Student: The target is a DUF3489 domain-containing protein from Caulobacteraceae: MMNQNNMKPAGEGASQPARFSKISQVVALLRRPEGATAAQIMAATGWQAHSVRGAIAGQIRKKLGLTVATEKVGGLTVYRITAA

The starting minibinder is: SEEEIRRIIKEIVKLAKEILESEPSEEKANKYKKIVDELEKIADNKDKDLQELLDEAYYLLFKIENPDQ

Computed backbone of the complex, before any changes:
Amino acid sequence: MMNQNNMKPAGEGASQPARFSKISQVVALLRRPEGATAAQIMAATGWQAHSVRGAIAGQIRKKLGLTVATEKVGGLTVYRITAA
Amino acid sequence: SEEEIRRIIKEIVKLAKEILESEPSEEKANKYKKIVDELEKIADNKDKDLQELLDEAYYLLFKIENPDQ
């Protein structure tokens, strides 16, 4: 009855040759002057919160070498790419 | 706090093990086993900076959950 086939496949529109990967989408969000909250990143990627933290810590900070600042704005944690 | 960071790392290890146990592909399971081994070393590490250990643990879990990224 509550059979969970609610795994909604990503839309076919995400089929571009990886140039618009979820990581590149997150980088674009973090480059905005206002940055992005974890909730905004989750909404854009479909990731759970811990996946957002893992992507920032590993893929973005370590592999891409980008500096990501973490700030509190109005009680919300905001991530933002800053100049080195 | 140190206690909370270590608890989070242990939760990450537990989640990674659950993913490994449910993986039907032998090839993927072998790759995940190596990642779980690394996570267990992170959980036991007493020398490195705790925040670095936590970051590494999140990244290793991310690789299991998002292998195409």

All structures and changes in binding discussed here are computed predictions, not measurements.

The first design combines F62N and Q69F. In the binder's third helix, F62 packs against target I23, W47, S51, G54 and A55. Binder Q69, in the terminal loop, touches target I23 and W47 and makes a backbone hydrogen bond to target Q59. Does the variant retain, exceed or fall short of the parent's binding?

Tutor: It is predicted to fall far short, with no reliable placement on the target. Losing the phenyl ring may remove important packing, but this pair cannot separate the two effects. The starting design remains the parent.

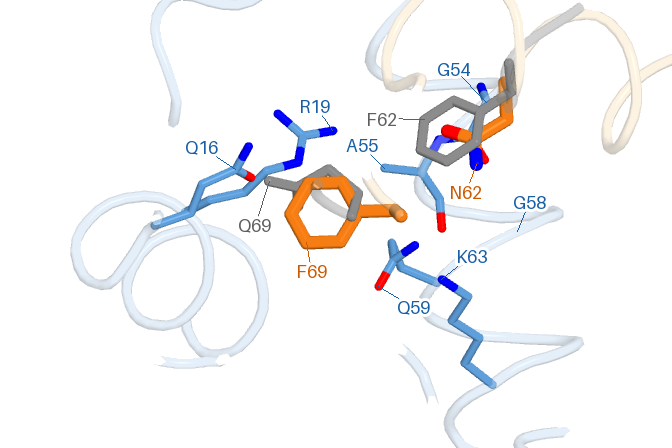
F62N and Q69F near target G54, A55, G58 and Q59, with old side chains gray, new ones orange and target residues blue. Here and below, any dashes link polar atoms that lie close in one sampled model; some don't hold up in repeat predictions, and the text doesn't count them.

Student: Binder L15, in the first helix, only grazes target H50. Is the L15R variant a weaker or stronger partner?

Tutor: Apparently neither, in the model. The arginine hydrogen-bonds to target Q48, but an exposed bond at the interface's edge probably gains little over bonding to water. The parent is unchanged.

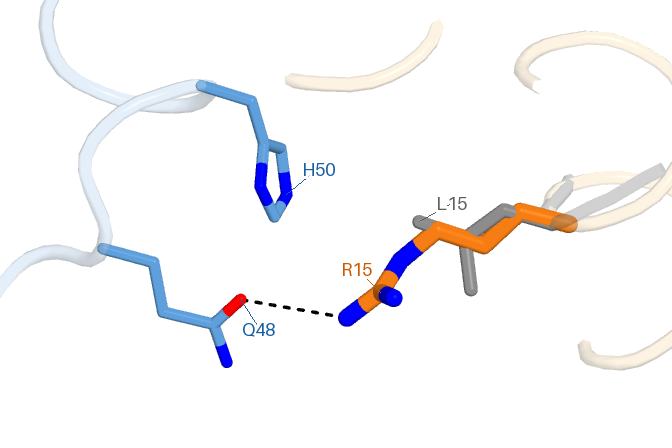
L15R with target Q48 and H50.

Student: Binder N66, just past the third helix, hydrogen-bonds to target W47. How does N66S stack up against the parent?

Tutor: Behind it on predicted binding, and its docking is uncertain. Serine can also hydrogen-bond, but may be too short to reach the target from here.

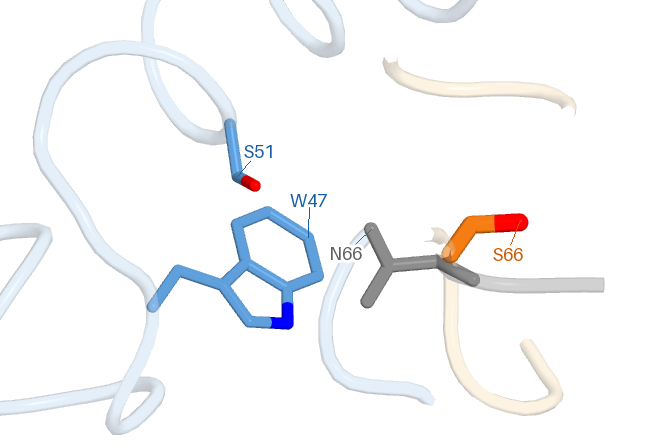
N66S with target W47 and S51.

Student: What's the binding outcome of Q69D, at the binder's terminal contact with target I23, W47 and Q59?

Tutor: A predicted reduction. Aspartate touches target K22 and W47 and hydrogen-bonds to W47, but loses I23 and Q59. Glutamine's longer, neutral side chain may suit this partly nonpolar patch better.

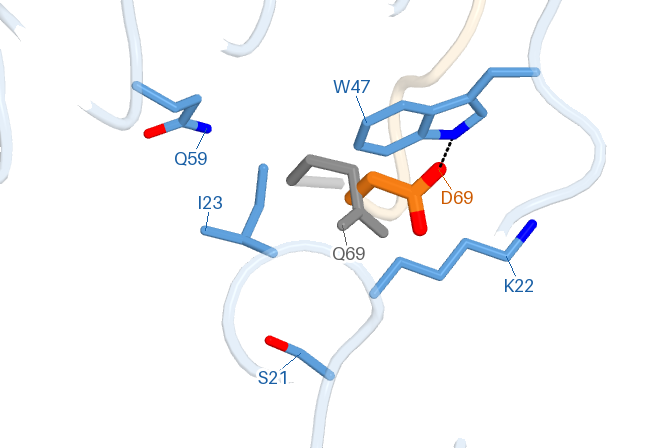
Q69D with target K22, I23, W47 and Q59.

Student: F62N alone removes the binder's ring from target I23, W47, S51, G54 and A55. Is it an upgrade?

Tutor: No, it's a large predicted downgrade, and no convincing complex emerges. Target G54 and A55 are small, leaving a surface that a flat hydrophobic ring can cover and a short polar amide probably cannot. This substitution alone could account for the first design's loss.

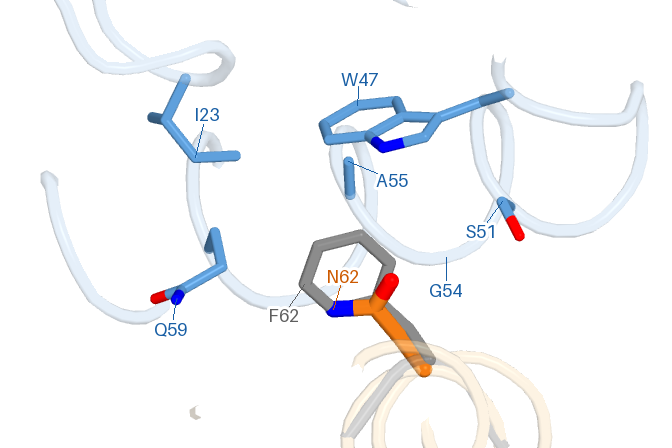
F62N overlaid on the parent's pose, with target I23, W47, S51, G54 and A55.

Student: Binder Y58 lies against target H50 and R53 and hydrogen-bonds to R53. Suppose Y58F comes with Q69F, replacing the glutamine beside target I23, W47 and Q59. What happens to binding?

Tutor: Predicted binding decreases sharply, leaving no dependable pose. The missing hydroxyl or the bulky terminal ring could be responsible, since neither is isolated here.

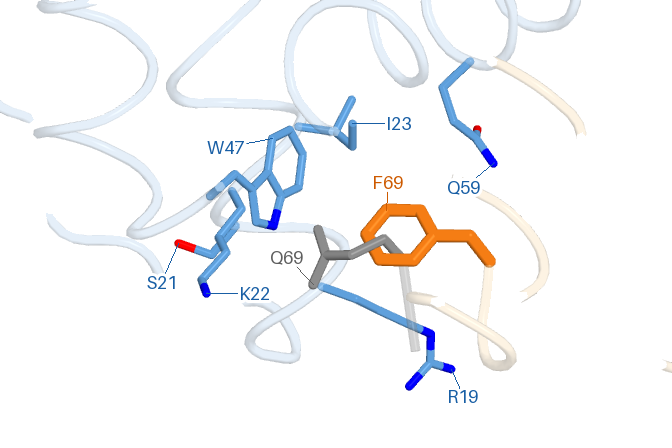
Q69F with target K22, I23, W47 and Q59.

Student: Binder Y59 rests on target G58 and Q59. Does Y59N retain, exceed or fall short of the parent's binding?

Tutor: It falls short in the prediction. The binder docks differently, with the asparagine just brushing target R31. The short amide probably cannot replace the packing that helps hold the original arrangement.

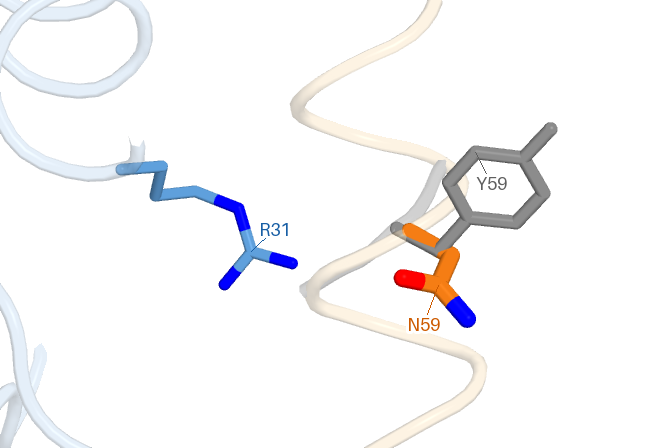
Y59N with target R31, the parent binder overlaid on the new pose.

Student: N66H replaces the binder asparagine that hydrogen-bonds to target W47. Is this variant a weaker or stronger partner?

Tutor: Much stronger, it appears from the model. Histidine packs against target W47 and S51 and hydrogen-bonds to S51. Its ring plausibly offers a packing surface that asparagine and serine lack, while still making a polar contact. This design becomes the parent.

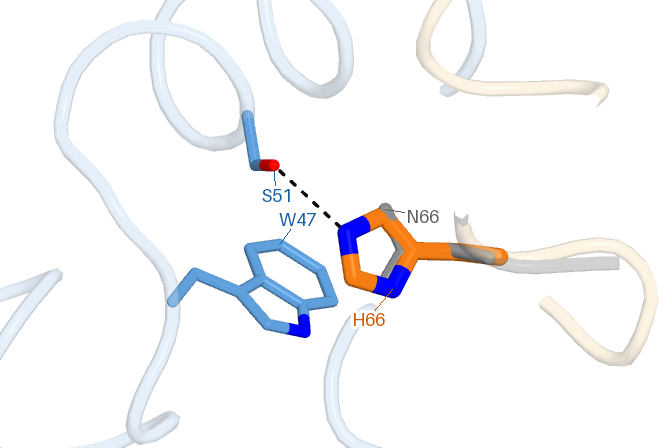
N66H with target W47 and S51.

Student: Y59H puts that same ring where the binder's tyrosine meets target G58 and Q59. How does it stack up against the new parent?

Tutor: Far behind on predicted binding, without a well-defined pose. Being aromatic seems insufficient here, and histidine may lack tyrosine's reach. The contacts don't explain why the loss is so large.

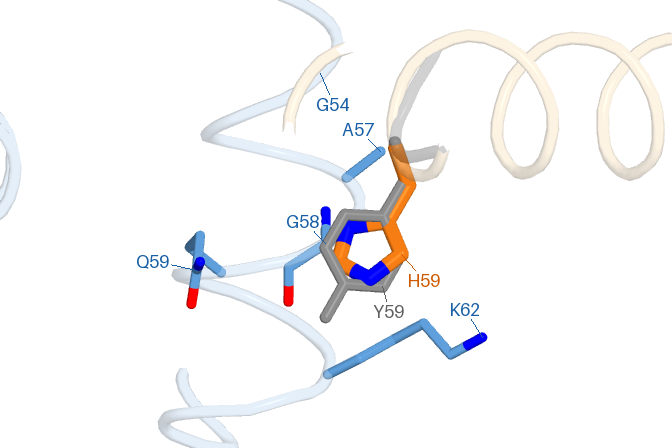
Y59H overlaid on the parent's pose, with target G58, Q59 and K62.

Student: Binder F62 now covers target W47, S51, G54, A55 and Q59. Binder E65 leans on target H50 and hydrogen-bonds to both H50 and S51. What's the binding outcome of F62H with E65Y?

Tutor: A large predicted reduction, with no trustworthy complex. Histidine makes the central ring smaller and more polar, while tyrosine replaces a hydrogen-bonding carboxylate with bulk. Either could do the damage.

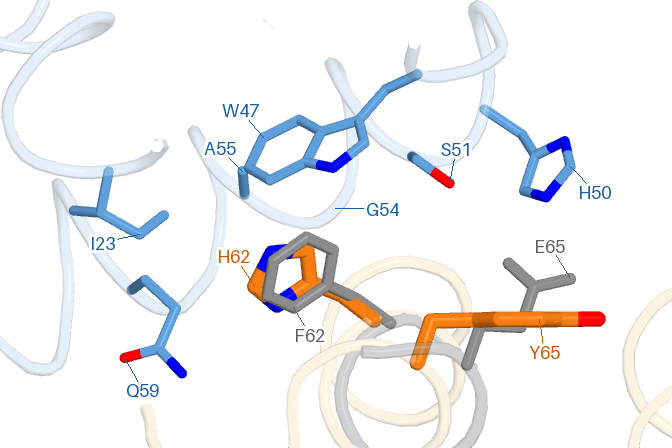
F62H and E65Y overlaid on the parent's pose, with target W47, H50, S51, G54 and A55.

Student: Binder L61 touches target H50, while binder Q69 now rests on target W47 and hydrogen-bonds to the backbone of target K22 and I23. Is L61F with Q69K an upgrade?

Tutor: No, it's a steep predicted downgrade, and the binder's position is unresolved. Phenylalanine might crowd H50, or lysine might lose the backbone bonds and bring positive charge near K22. The pair doesn't tell us which matters.

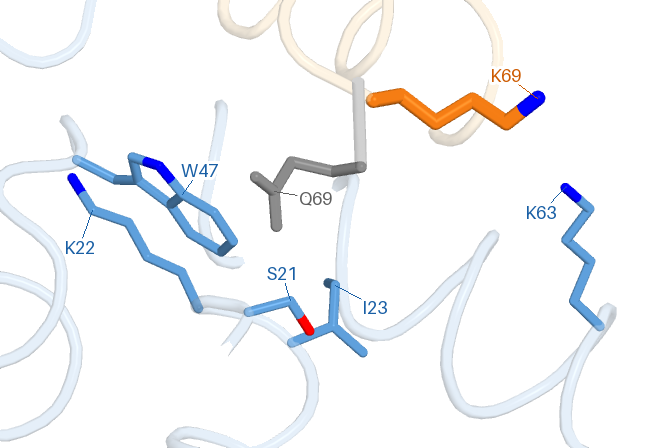
Q69K with target S21, K22, I23, W47 and K63.

Student: Suppose D55E lengthens the binder aspartate that touches target A57. What happens to binding?

Tutor: Predicted binding decreases. Glutamate keeps the A57 contact and adds a salt bridge to target R61, so the contacts don't explain the loss. An extra salt bridge is no guarantee of a gain.

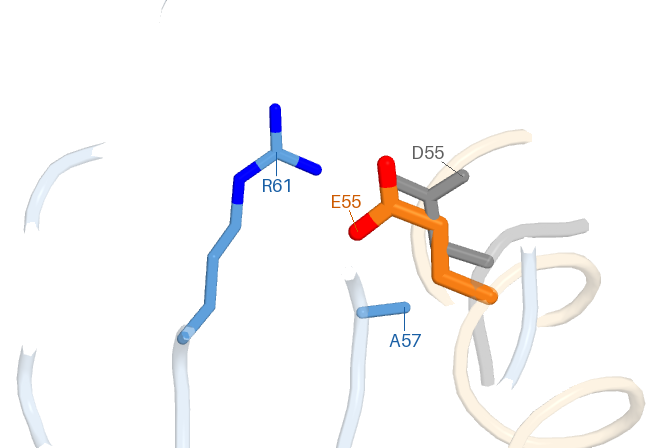
D55E with target A57 and R61.

Student: Binder L15 has no consistent target contact in this parent, and Y59 sits on target G58 and Q59. Does L15R with Y59E retain, exceed or fall short of the parent's binding?

Tutor: It is predicted to exceed it. Binder E59 packs against target G58 and K62 and forms a salt bridge with K62. Target R53 also gains a hydrogen bond from binder Q51, packing from L54 and a salt bridge from D55, while binder L61 loses its contact with target H50.

Y59E is the likelier contributor, though it isn't isolated: R15 makes no lasting contact, and L15R alone changes little in the starting design. Glutamate offers K62 a negative charge that asparagine and histidine cannot. Both substitutions join N66H in the new parent.

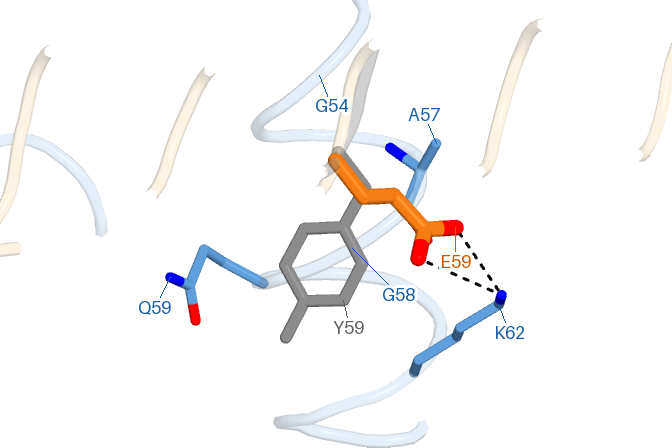
Y59E with target G58, Q59 and K62.

Student: Binder Y58 lies against target H50 and R53, and F62 against target W47, S51, G54, A55 and Q59. Does Y58F with F62W make a weaker or stronger partner?

Tutor: Much weaker, the prediction suggests, with no credible docking even though both positions stay aromatic. Tryptophan may be too large for the site, but the lost hydroxyl could also matter.

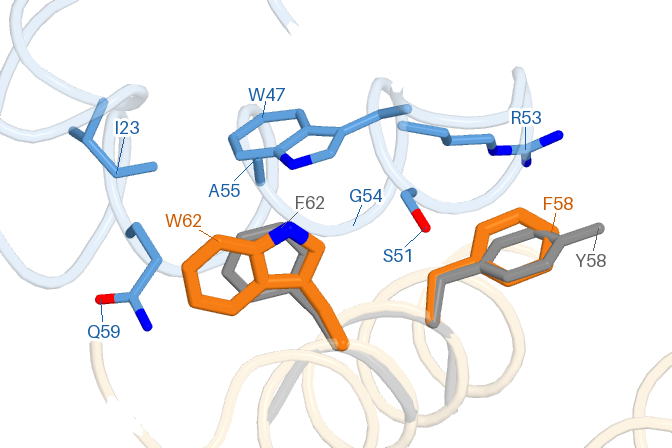
Y58F and F62W overlaid on the parent's pose, with target W47, S51, R53, G54 and A55.

Student: Now Y58F, beside target H50 and R53, comes with E65D, shortening the binder glutamate that bonds to target H50 and S51. How does this stack up against the parent?

Tutor: Far behind in predicted binding, again without a settled pose. Aspartate may not reach those partners. Every design containing Y58F also fares badly, which casts suspicion on it, but each carries a second substitution.

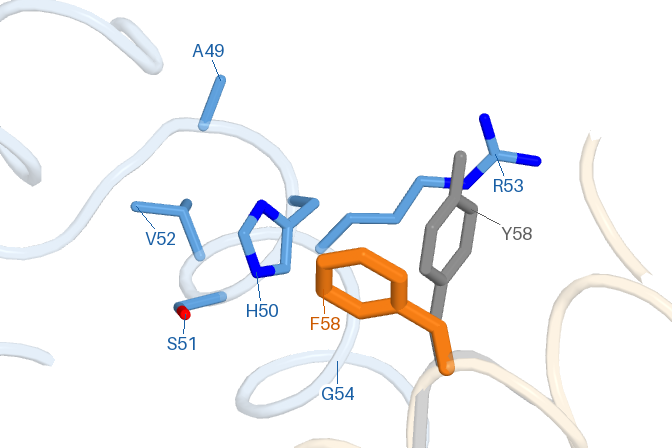
Y58F overlaid on the parent's pose, with target H50, S51, R53 and G54.

Student: What's the binding outcome of F62I alone, replacing the binder's ring over target W47, S51, G54, A55 and Q59?

Tutor: A large predicted reduction, and the binder cannot be placed reliably. Isoleucine is hydrophobic but branched and smaller, so phenylalanine's flat shape probably matters as well as its nonpolar character.

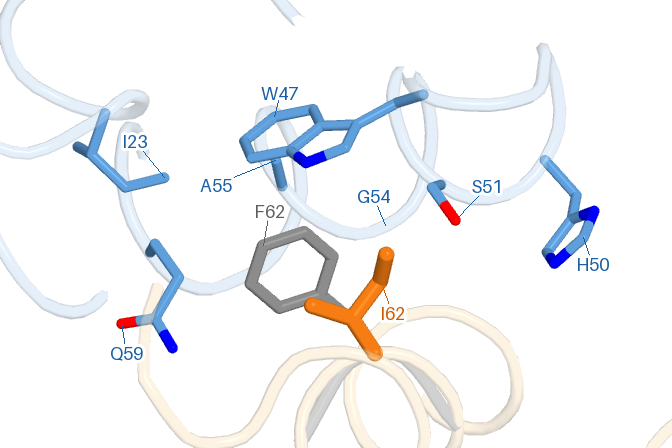
F62I overlaid on the parent's pose, with target W47, S51, G54, A55 and Q59.

Student: Which design is best overall?

Tutor: The one carrying L15R, Y59E and N66H. Its interface is modelled with confidence, and its predicted binding is far better than the starting design's: SEEEIRRIIKEIVKRAKEILESEPSEEKANKYKKIVDELEKIADNKDKDLQELLDEAYELLFKIEHPDQ

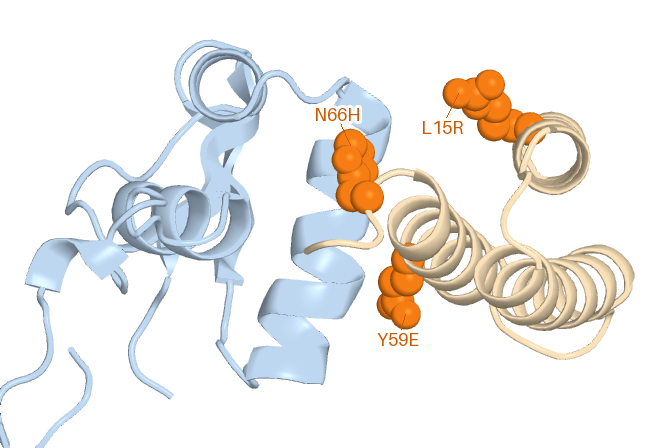
The final complex, with the target pale blue, the binder pale orange and the side chains from L15R, Y59E and N66H as orange spheres.

Student: What does this target want from a binder?

Tutor: The predictions favor an interface built from the binder's third helix and terminal loop. At its center, phenylalanine at 62 covers the target's G54 and A55 patch beside W47, and histidine at 66 packs against W47 while bonding to target S51. Acidic residues face the target's positive charges: glutamate at 59 for K62, and aspartate at 55 for R53, supported by binder Q51 and L54.

They also favor glutamine at 69 for the backbone of target K22 and I23. Tyrosine at 58, against target H50 and R53, and glutamate at 65, bonding to target H50 and S51, seem worth keeping, although that evidence comes only from paired substitutions.

Above all, they argue against a small polar or branched residue at 62. They also disfavor serine at 66, asparagine or histidine at 59, aspartate at 69 and even the modest lengthening to glutamate at 55.